The target is a carrier domain-containing protein from Rhodobacterales.

Target sequence: MTPDNRIAELKKQTAEMLEISESDLEKVNMSDITGYDSMGKINVSLIIEELFEYEIDFDTLDSAEKFSDICNIIVAKG

Starting nanobody, numbered sequentially along the chain: QVQLQESGGGLVQAGGSLRLSCAASGTTDGIRVMGWYRQAPGKERELVASILRRGVTKYADSVKGRFTISRDNAKNTVYLQMNSLKPEDTAVYYCAVNRVETGELIIILQYWGQGTQVTVSS

The two are predicted to dock like this:
């Protein structure tokens, strides 16, 4: 799977797991998503690990304001 | 199917230590996260600590500096070292694991142990 396809898949899987649309996932602050609590963050980290083989640090994950910030962190690693 | 076996709970005086263990058996391939939750009477179950396959950890603020989570991937076993215990730590402690299955979607399955009582007396 290409890097662009993995980012698209991350968005799809994250939106489905958090029970919001992909459009809303791109627009809202992560802190405003009800499902993005302690367990939701663990589950997002699992999706990232499965797609990118990268265990994101939770402090780094917590610092991301938008979903695009998470994607930028992942791209910077590659 | 994952089965979880907890051990190490009990009664301890405040300031004391306990070490919890939880061994996973069954379909253990795909276990990515192992962790501990707790529930005191009349309260909601809360995350205590979790640890990812390669060692990334998360702790509840209330236990940071006192509790240490670790895992042995060869044994599919997670441990919780609990030091400087307080009466507020009294709860049933549950082992939990998240297992990942990959197909058209990434499926995250969560499994729970039966719980072990930790009681901290003043």
């Amino acid at each position: 799977m290409t890097p662009d396809n993995r980012i698209a898949e991350l968005k799809k899987q994250t939106a489905e797991m958090l029970e919001i649309s992909e459009s809303d996932l791109e627009k809202v602050n992560m802190s405003d998503i009800t499902g993005y609590d302690s367990m939701g963050k663990i589950n997002v980290s699992l999706i990232i690990e499965e797609l990118f083989e990268y265990e994101i640090d939770f402090d780094t994950l917590d610092s991301a304001e938008k979903f695009s910030d998470i994607c930028n962190i992942i791209v910077a690693k590659g | 199917q994952v089965q979880l076996q907890e051990s190490g709970g009990g009664l301890v005086q405040a300031g004391g230590s306990l070490r919890l263990s939880c061994a996973a058996s069954g379909t253990t391939d795909g276990i990515r996260v192992m962790g501990w939750y707790r529930q005191a009477p009349g309260k909601e179950r809360e995350l205590v600590a979790s640890i990812l396959r390669r060692g990334v950890t998360k702790y509840a603020d209330s236990v940071k500096g006192r509790f240490t989570i670790s895992r042995d991937n060869a044994k599919n076993t997670v441990y919780l070292q609990m030091n400087s215990l307080k009466p507020e730590d009294t709860a049933v402690y549950y082992c939990a694991v998240n297992r990942v299955e990959t197909g058209e979607l990434i499926i995250i399955l969560q499994y729970w142990g039966q719980g072990t009582q930790v009681t901290v007396s003043s």

All structures and outcomes here come from computation, not from measurement.

## Design 1: position 30

The edit is glycine 30 to arginine, at a CDR1 position with no consistent target contact. The variant's predicted grip is about as tight as that of the starting nanobody, which remains the reference. Arg30 forms a salt bridge with target Glu50. Binder Arg32 already pairs with that glutamate, so a second positive charge may add little.

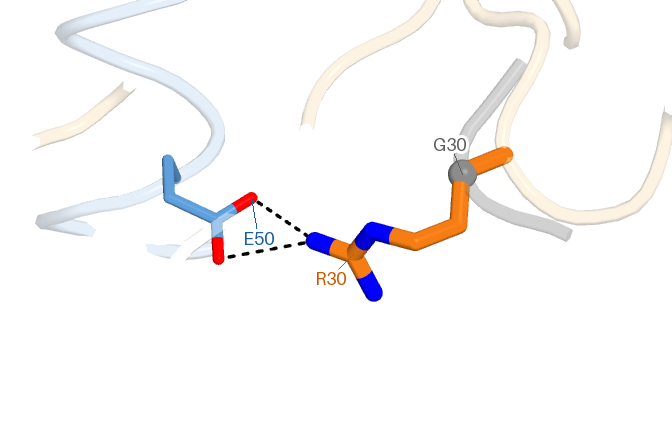
Glycine 30 to arginine beside target Glu50, with the old residue gray, the new one orange and the target blue. Dashes in these pictures mark polar contacts in a single prediction; the discussion ignores those that don't recur across predictions.

## Design 2: positions 50, 52 and 54

CDR2 takes three edits: serine 50 to tyrosine, leucine 52 to phenylalanine and arginine 54 to asparagine. Ser50 grazes target Ile42, Leu52 rests on target Glu55 and Phe58, and Arg54 meets Glu55 through packing and a backbone hydrogen bond.

The modelled effect on binding is neutral, and the reference stays. Tyr50 lies against target Ile42 and Phe58, and Asn54 hydrogen-bonds to Glu55, but Phe52 only brushes target Ser45 and Leu46. Binder Arg53 loses its salt bridge to target Glu49, and some CDR3 packing disappears. Gains and losses may cancel.

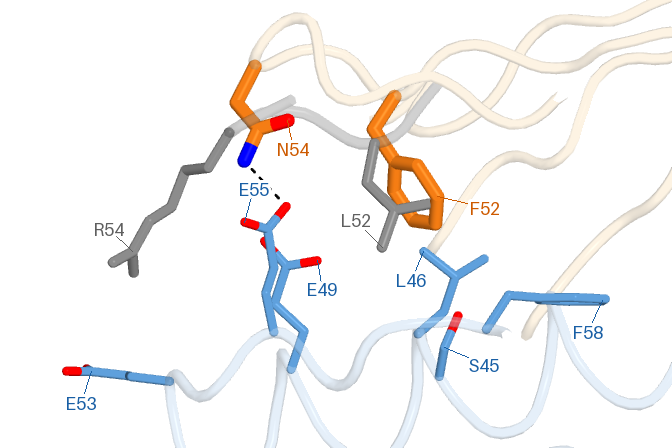
Leucine 52 to phenylalanine and arginine 54 to asparagine, with target Ser45, Leu46, Glu49, Glu55 and Phe58.

## Design 3: position 102

Threonine 102 to aspartate replaces a CDR3 residue that hydrogen-bonds to target Glu50. With this edit, the binder is expected to bind less tightly, and threonine stays. No reliable bound structure emerges. Aspartate probably suffers from putting a negative charge beside the glutamate in place of a hydrogen-bond donor.

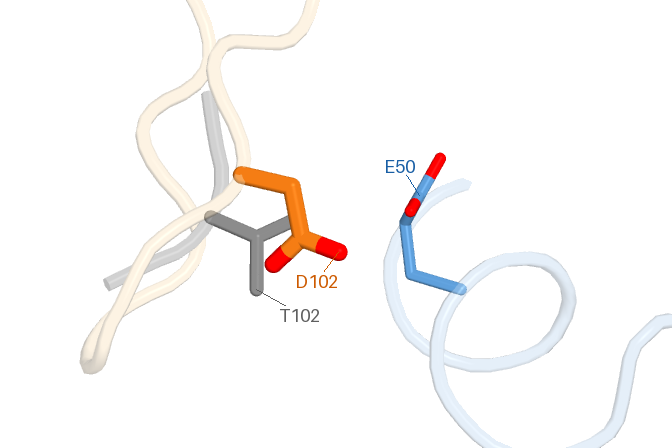
Threonine 102 to aspartate, with target Glu50.

## Design 4: positions 102, 105 and 106

This design combines threonine 102 to serine, leucine 105 to isoleucine and isoleucine 106 to valine. Thr102 bonds to target Glu50, and Leu105 skims target Lys12, Gln13 and Glu16. Ile106 nestles among target Gln13, Ile47, Glu50 and Leu51, with a backbone hydrogen bond to Gln13.

Once these edits are made, the predicted interaction is undermined, and none is kept. The new contacts are uncertain. Shortening the well-surrounded Ile106 could leave a gap, although this design cannot separate the three edits.

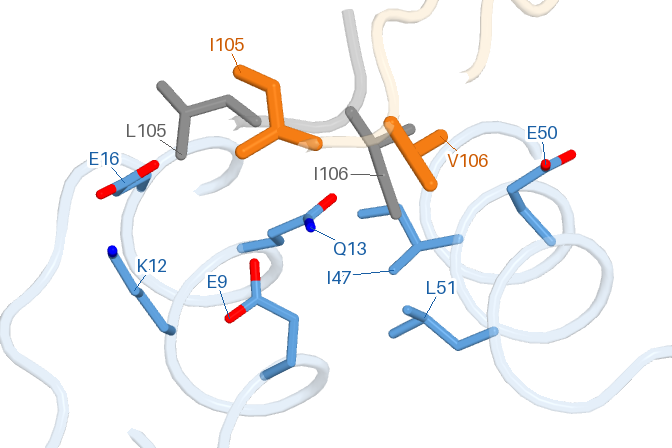
Isoleucine 106 to valine and leucine 105 to isoleucine, with target residues including Gln13, Ile47, Glu50 and Leu51.

## Design 5: positions 55, 100 and 106

The edits are glycine 55 to phenylalanine, valine 100 to alanine and isoleucine 106 to valine. Gly55 in CDR2 hardly reaches target Glu55. In CDR3, Val100 sits on target Leu46 and Glu50, and Ile106 on the adjoining patch.

The variant's computed grip is looser than before, so the reference holds. The model cannot place this binder with confidence. Trimming two CDR3 side chains plausibly costs hydrophobic packing, and phenylalanine may also strain a loop shape that glycine allows.

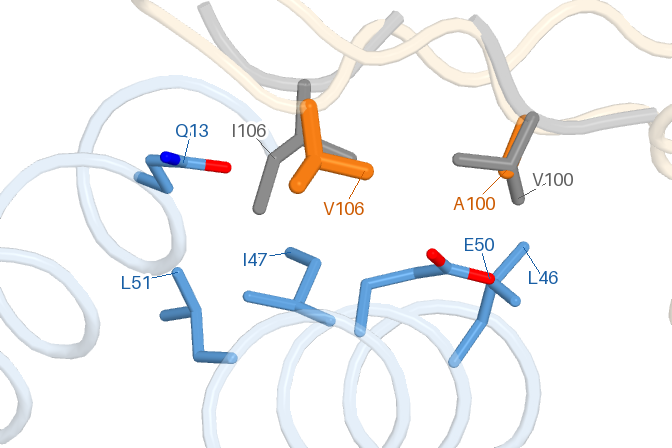
Isoleucine 106 to valine and valine 100 to alanine, with target Gln13, Leu46, Ile47, Glu50 and Leu51.

## Design 6: position 102

Threonine 102 to serine now comes alone, at the hydrogen bond to target Glu50. Its predicted effect, judged against the reference, is neutral, and it is not adopted. Serine keeps the bond, suggesting that threonine's methyl group is dispensable and that this edit alone does not explain design 4.

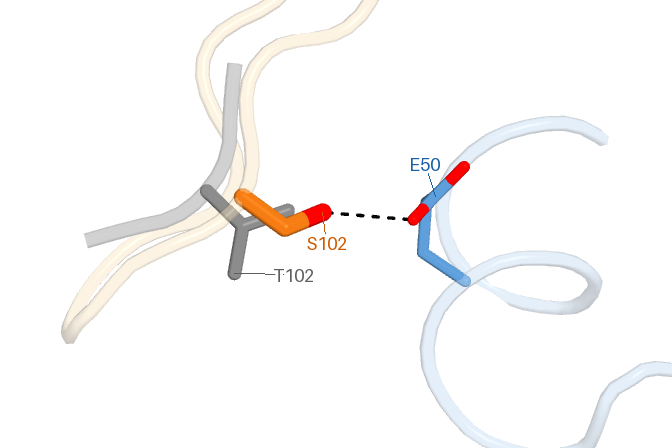
Threonine 102 to serine, with target Glu50.

## Design 7: position 54

Arginine 54 to valine alters the CDR2 residue that lies along target Glu55 and makes a backbone hydrogen bond to it. With valine, the binder is expected to bind less tightly, and the edit is dropped. There is no trustworthy pose to interpret. Lost charge seems an incomplete explanation, since uncharged asparagine is tolerated within design 2.

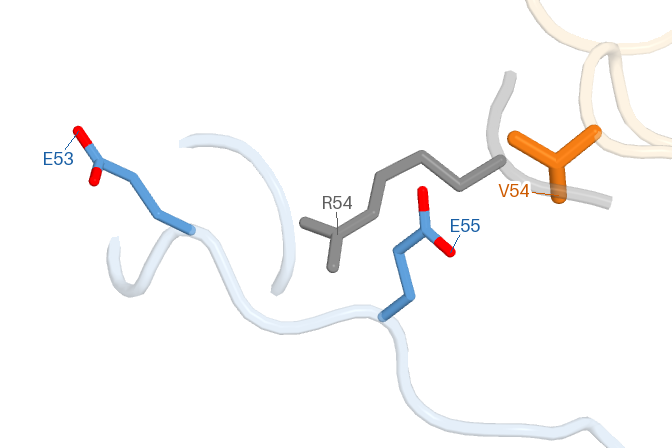
Arginine 54 to valine, with target Glu53 and Glu55.

## Design 8: position 108

Isoleucine 108 to lysine changes a CDR3 side chain resting against target Asn43 and Leu46. Once it is made, the modelled interaction is weakened, so isoleucine stays. The bound arrangement is unresolved, but a charged amine is probably costly to bury against the target's leucine.

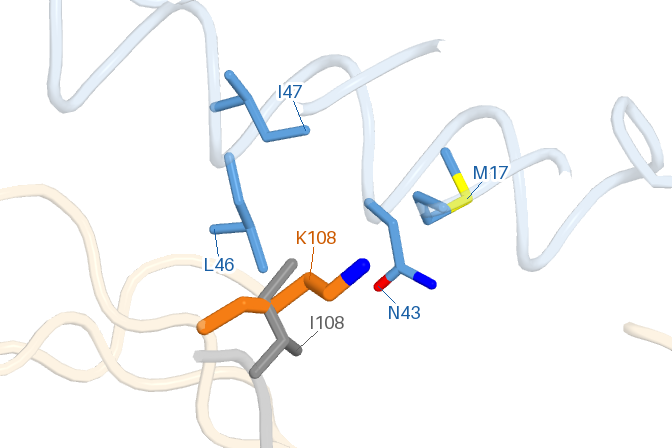
Isoleucine 108 to lysine, with target Met17, Asn43, Leu46 and Ile47.

## Design 9: position 32

Arginine 32 to isoleucine replaces a CDR1 residue that leans on target Leu46 and forms a salt bridge with Glu50. The variant's predicted hold on the target is looser, and the reference is unchanged. No dependable contacts are available. Arginine likely suits this spot because its long stem covers the leucine while its tip reaches the acid, a combination isoleucine cannot offer.

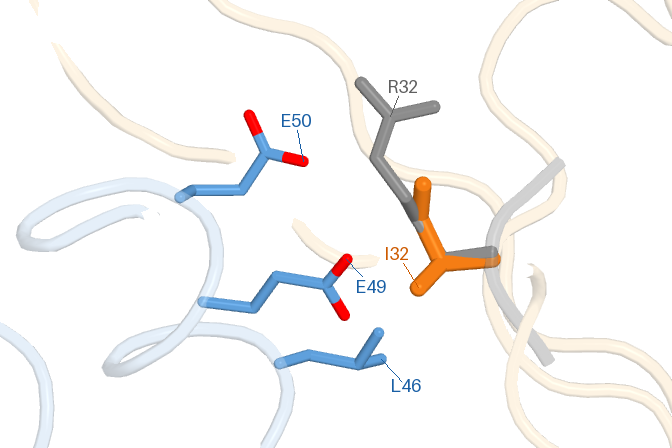
Arginine 32 to isoleucine, with target Leu46, Glu49 and Glu50.

## Design 10: position 110

Glutamine 110 to valine falls late in CDR3, where the glutamine contacts target Met39. The computed effect on binding is an improvement, and this design becomes the reference. Val110 touches the same methionine, so no new partner explains the gain. A compact nonpolar side chain may simply match methionine better than a flexible amide does.

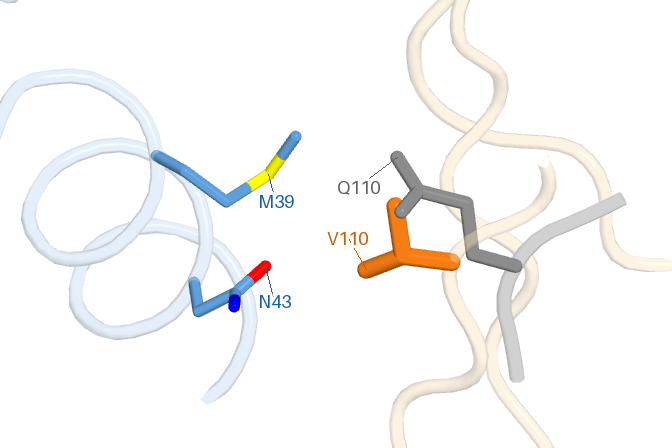
Glutamine 110 to valine, with target Met39 and Asn43.

## Design 11: position 105

Leucine 105 to isoleucine changes a CDR3 residue in glancing contact with target Glu9 and Gln13. The binder is expected to bind about as tightly, and leucine is retained. Ile105 just grazes Gln13, as befits a peripheral position. Two of design 4's edits now look harmless singly, which points to isoleucine 106 to valine, or to the combination, as the cause of that loss.

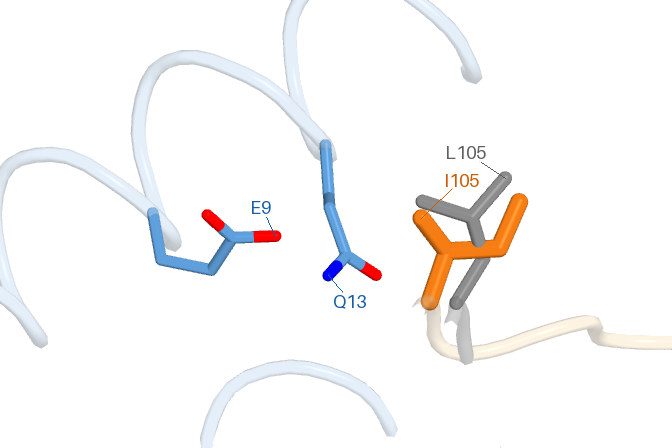
Leucine 105 to isoleucine, with target Glu9 and Gln13.

## Design 12: positions 50, 100 and 102

The edits are serine 50 to methionine, valine 100 to serine and threonine 102 to aspartate. Ser50 lightly touches target Ile42 and Phe58, Val100 covers target Leu46 and Glu50, and Thr102 bonds to that glutamate.

Once they are made, the predicted interaction is severely undermined, and all are discarded. The model settles on no convincing complex. Asp102 is already unfavorable alone, and a polar serine over target Leu46 may compound the damage. Methionine's share is unknown.

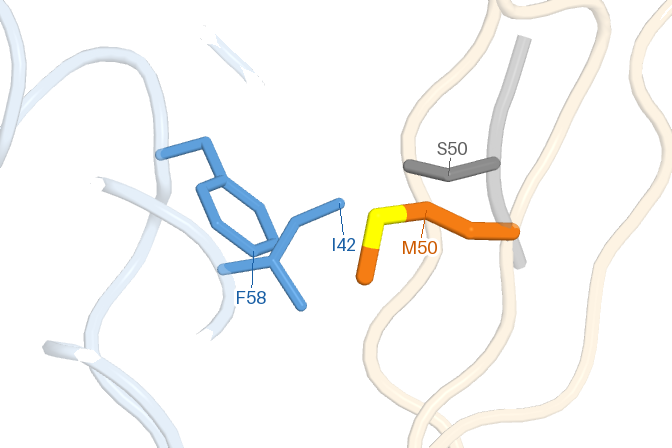
Serine 50 to methionine, with target Ile42 and Phe58.

## Design 13: position 54

Arginine 54 to isoleucine replaces a side chain that, in the current reference, lies against target Glu55 and forms a salt bridge with it. The variant's modelled grip is essentially unchanged, and arginine stays. Ile54 scarcely meets Glu55, so the bridge appears expendable. The contacts do not explain why the similar valine fares worse in design 7, against an earlier reference.

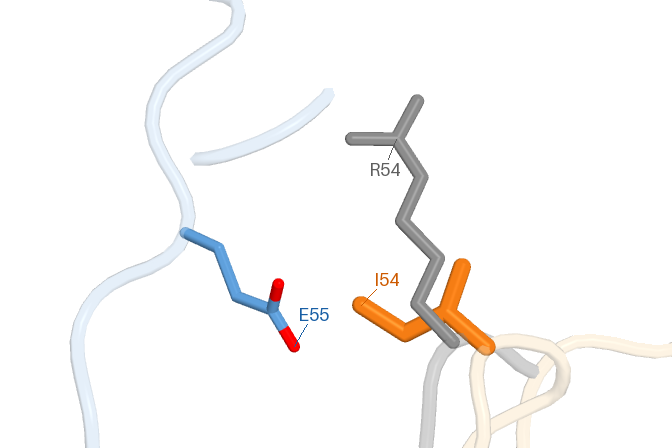
Arginine 54 to isoleucine, with target Glu55.

## Design 14: position 58

Lysine 58 to leucine changes a CDR2 residue that rests on the target's Phe58 and forms salt bridges with its Asp59 and Asp62. The predicted effect is an improvement, making this the reference, with both Leu58 and Val110.

Leucine gives up the bridges but contacts target Ile42 as well as Phe58. Binder Val56 regains its starting contacts with target Glu55 and Phe58 and adds a backbone hydrogen bond to Glu55, while binder Ile108 loses touch with target Ile47. Covering the hydrophobic patch is probably worth more than salt bridges that compete with water.

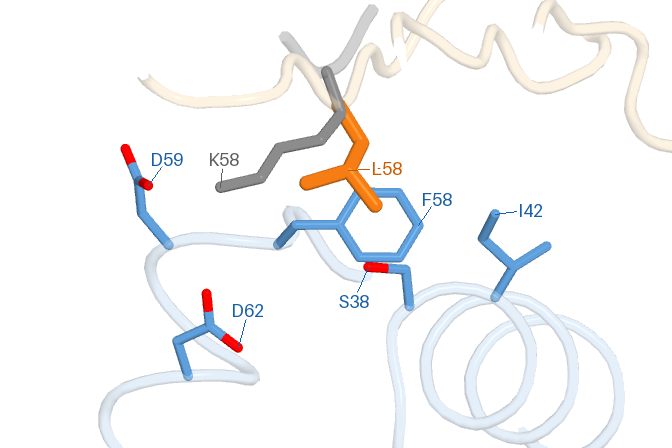
Lysine 58 to leucine, with target Ser38, Ile42, Phe58, Asp59 and Asp62.

## Design 15: positions 30, 56 and 100

This design combines glycine 30 to arginine, valine 56 to serine and valine 100 to isoleucine. Gly30 has no stable partner, Val56 engages target Glu55 and Phe58, and Val100 sits on target Leu46 and Glu50. With these edits, the binder is expected to bind less tightly, and the reference stands.

Arg30 pairs with target Glu50, and Ile100 keeps valine's partners. Ser56 shifts to target Asp57 and hydrogen-bonds to the backbone of Phe58. CDR2 gains other contacts, but CDR3 loses the bonds from Asn98 to target Asn43 and from Thr102 to target Glu50, along with Val110's contact with target Met39. That loosening may explain the result, though no single edit can be blamed.

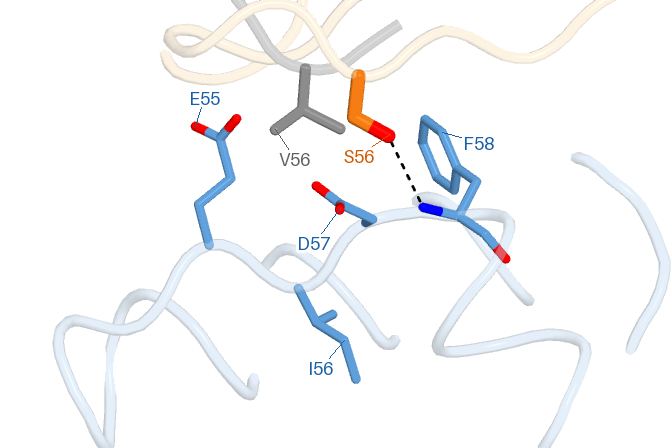
Valine 56 to serine, with target Glu55, Ile56, Asp57 and Phe58.

## Design 16: positions 30, 33 and 56

This design combines glycine 30 to arginine, valine 33 to alanine and valine 56 to alanine. Gly30 lacks a partner, Val33 in CDR1 touches target Ile42 and Leu46, and Val56 engages target Glu55 and Phe58. Once the edits are made, the predicted interaction is greatly strengthened, and all three enter the reference.

Arg30 takes over the salt bridge to target Glu50 from binder Arg32. Ala33 retains only target Leu46, while Ala56 keeps valine's packing partners and backbone bond. Binder Ser50 now sits against target Ile42, and binder Arg53 gains a backbone hydrogen bond to target Glu55. In CDR3, Thr102 loses its hydrogen bond and Leu105 its contact with target Gln13.

The smaller side chains may let the loops seat more closely. However, design 15 shows the same gains at binder Arg30, Ser50 and Arg53, so these contacts alone do not explain the improvement, and the credit belongs to the set.

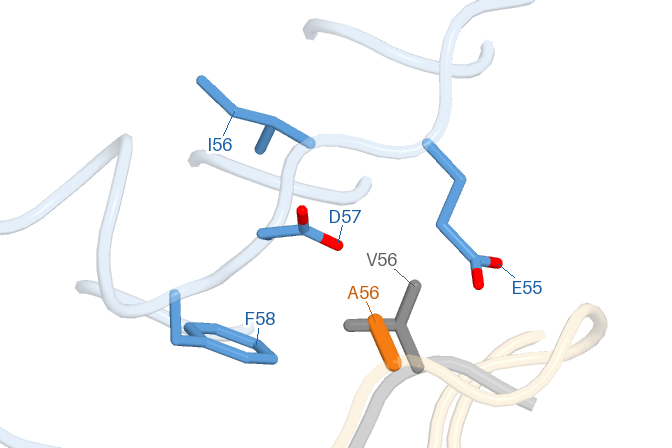
Valine 56 to alanine, with target Glu55, Ile56, Asp57 and Phe58.

## Design 17: position 29

Aspartate 29 to serine changes a CDR1 residue with no lasting target contact. The variant's computed grip is no tighter or looser than before, and the edit is left out. Serine also finds no partner, probably because the position lies outside the interface.

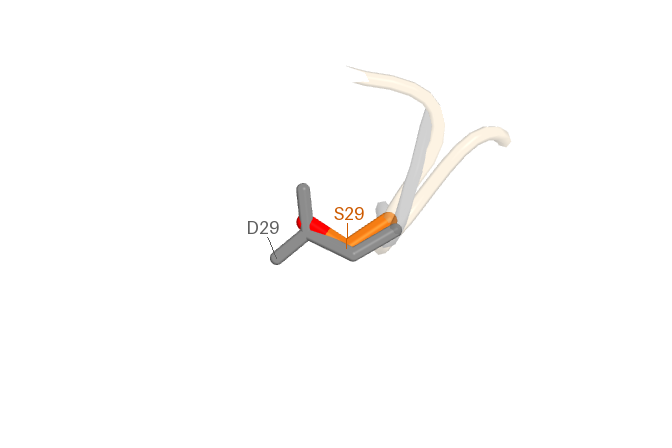
Aspartate 29 to serine, with no target residue near enough to be drawn.

## What the predictions favor

The best overall is design 16, predicted to bind far better than the start and with a confidently modelled interface. It carries glycine 30 to arginine, valine 33 to alanine, valine 56 to alanine, lysine 58 to leucine and glutamine 110 to valine.

Final sequence: QVQLQESGGGLVQAGGSLRLSCAASGTTDRIRAMGWYRQAPGKERELVASILRRGATLYADSVKGRFTISRDNAKNTVYLQMNSLKPEDTAVYYCAVNRVETGELIIILVYWGQGTQVTVSS

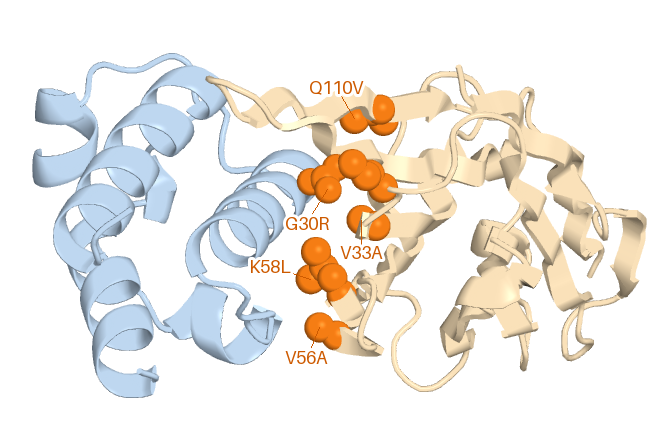
The whole final complex, with the target pale blue, the binder pale orange and side chains that differ from the start as orange spheres.

The predictions favor nonpolar cover for the target's Met39, Ile42, Leu46, Ile47, Leu51 and Phe58. The clearest evidence comes from binder Leu58 and Val110, each an improvement alone. Binder Val100, Ile106 and Ile108 supply the central CDR3 packing, supported by hydrogen bonds from Asn98 to target Asn43 and from Ile106 to target Gln13. Framework Tyr37 and Trp112 help cover target Met39. Small alanines at binder positions 33 and 56 are favored together with Arg30.

At the acidic edge, the models favor arginines and backbone hydrogen bonds: binder Arg30 or Arg32 at target Glu50, binder Arg53 at target Glu49, and binder residues 53 to 56 along target Glu55. Binder position 102 accepts threonine or serine. An extra salt bridge does not by itself improve predicted binding.

The predictions argue against aspartate at binder position 102, lysine at 108, isoleucine at 32 and valine at 54. Replacing Val100 or shortening Ile106 also looks risky, although those edits appear only in combination with others.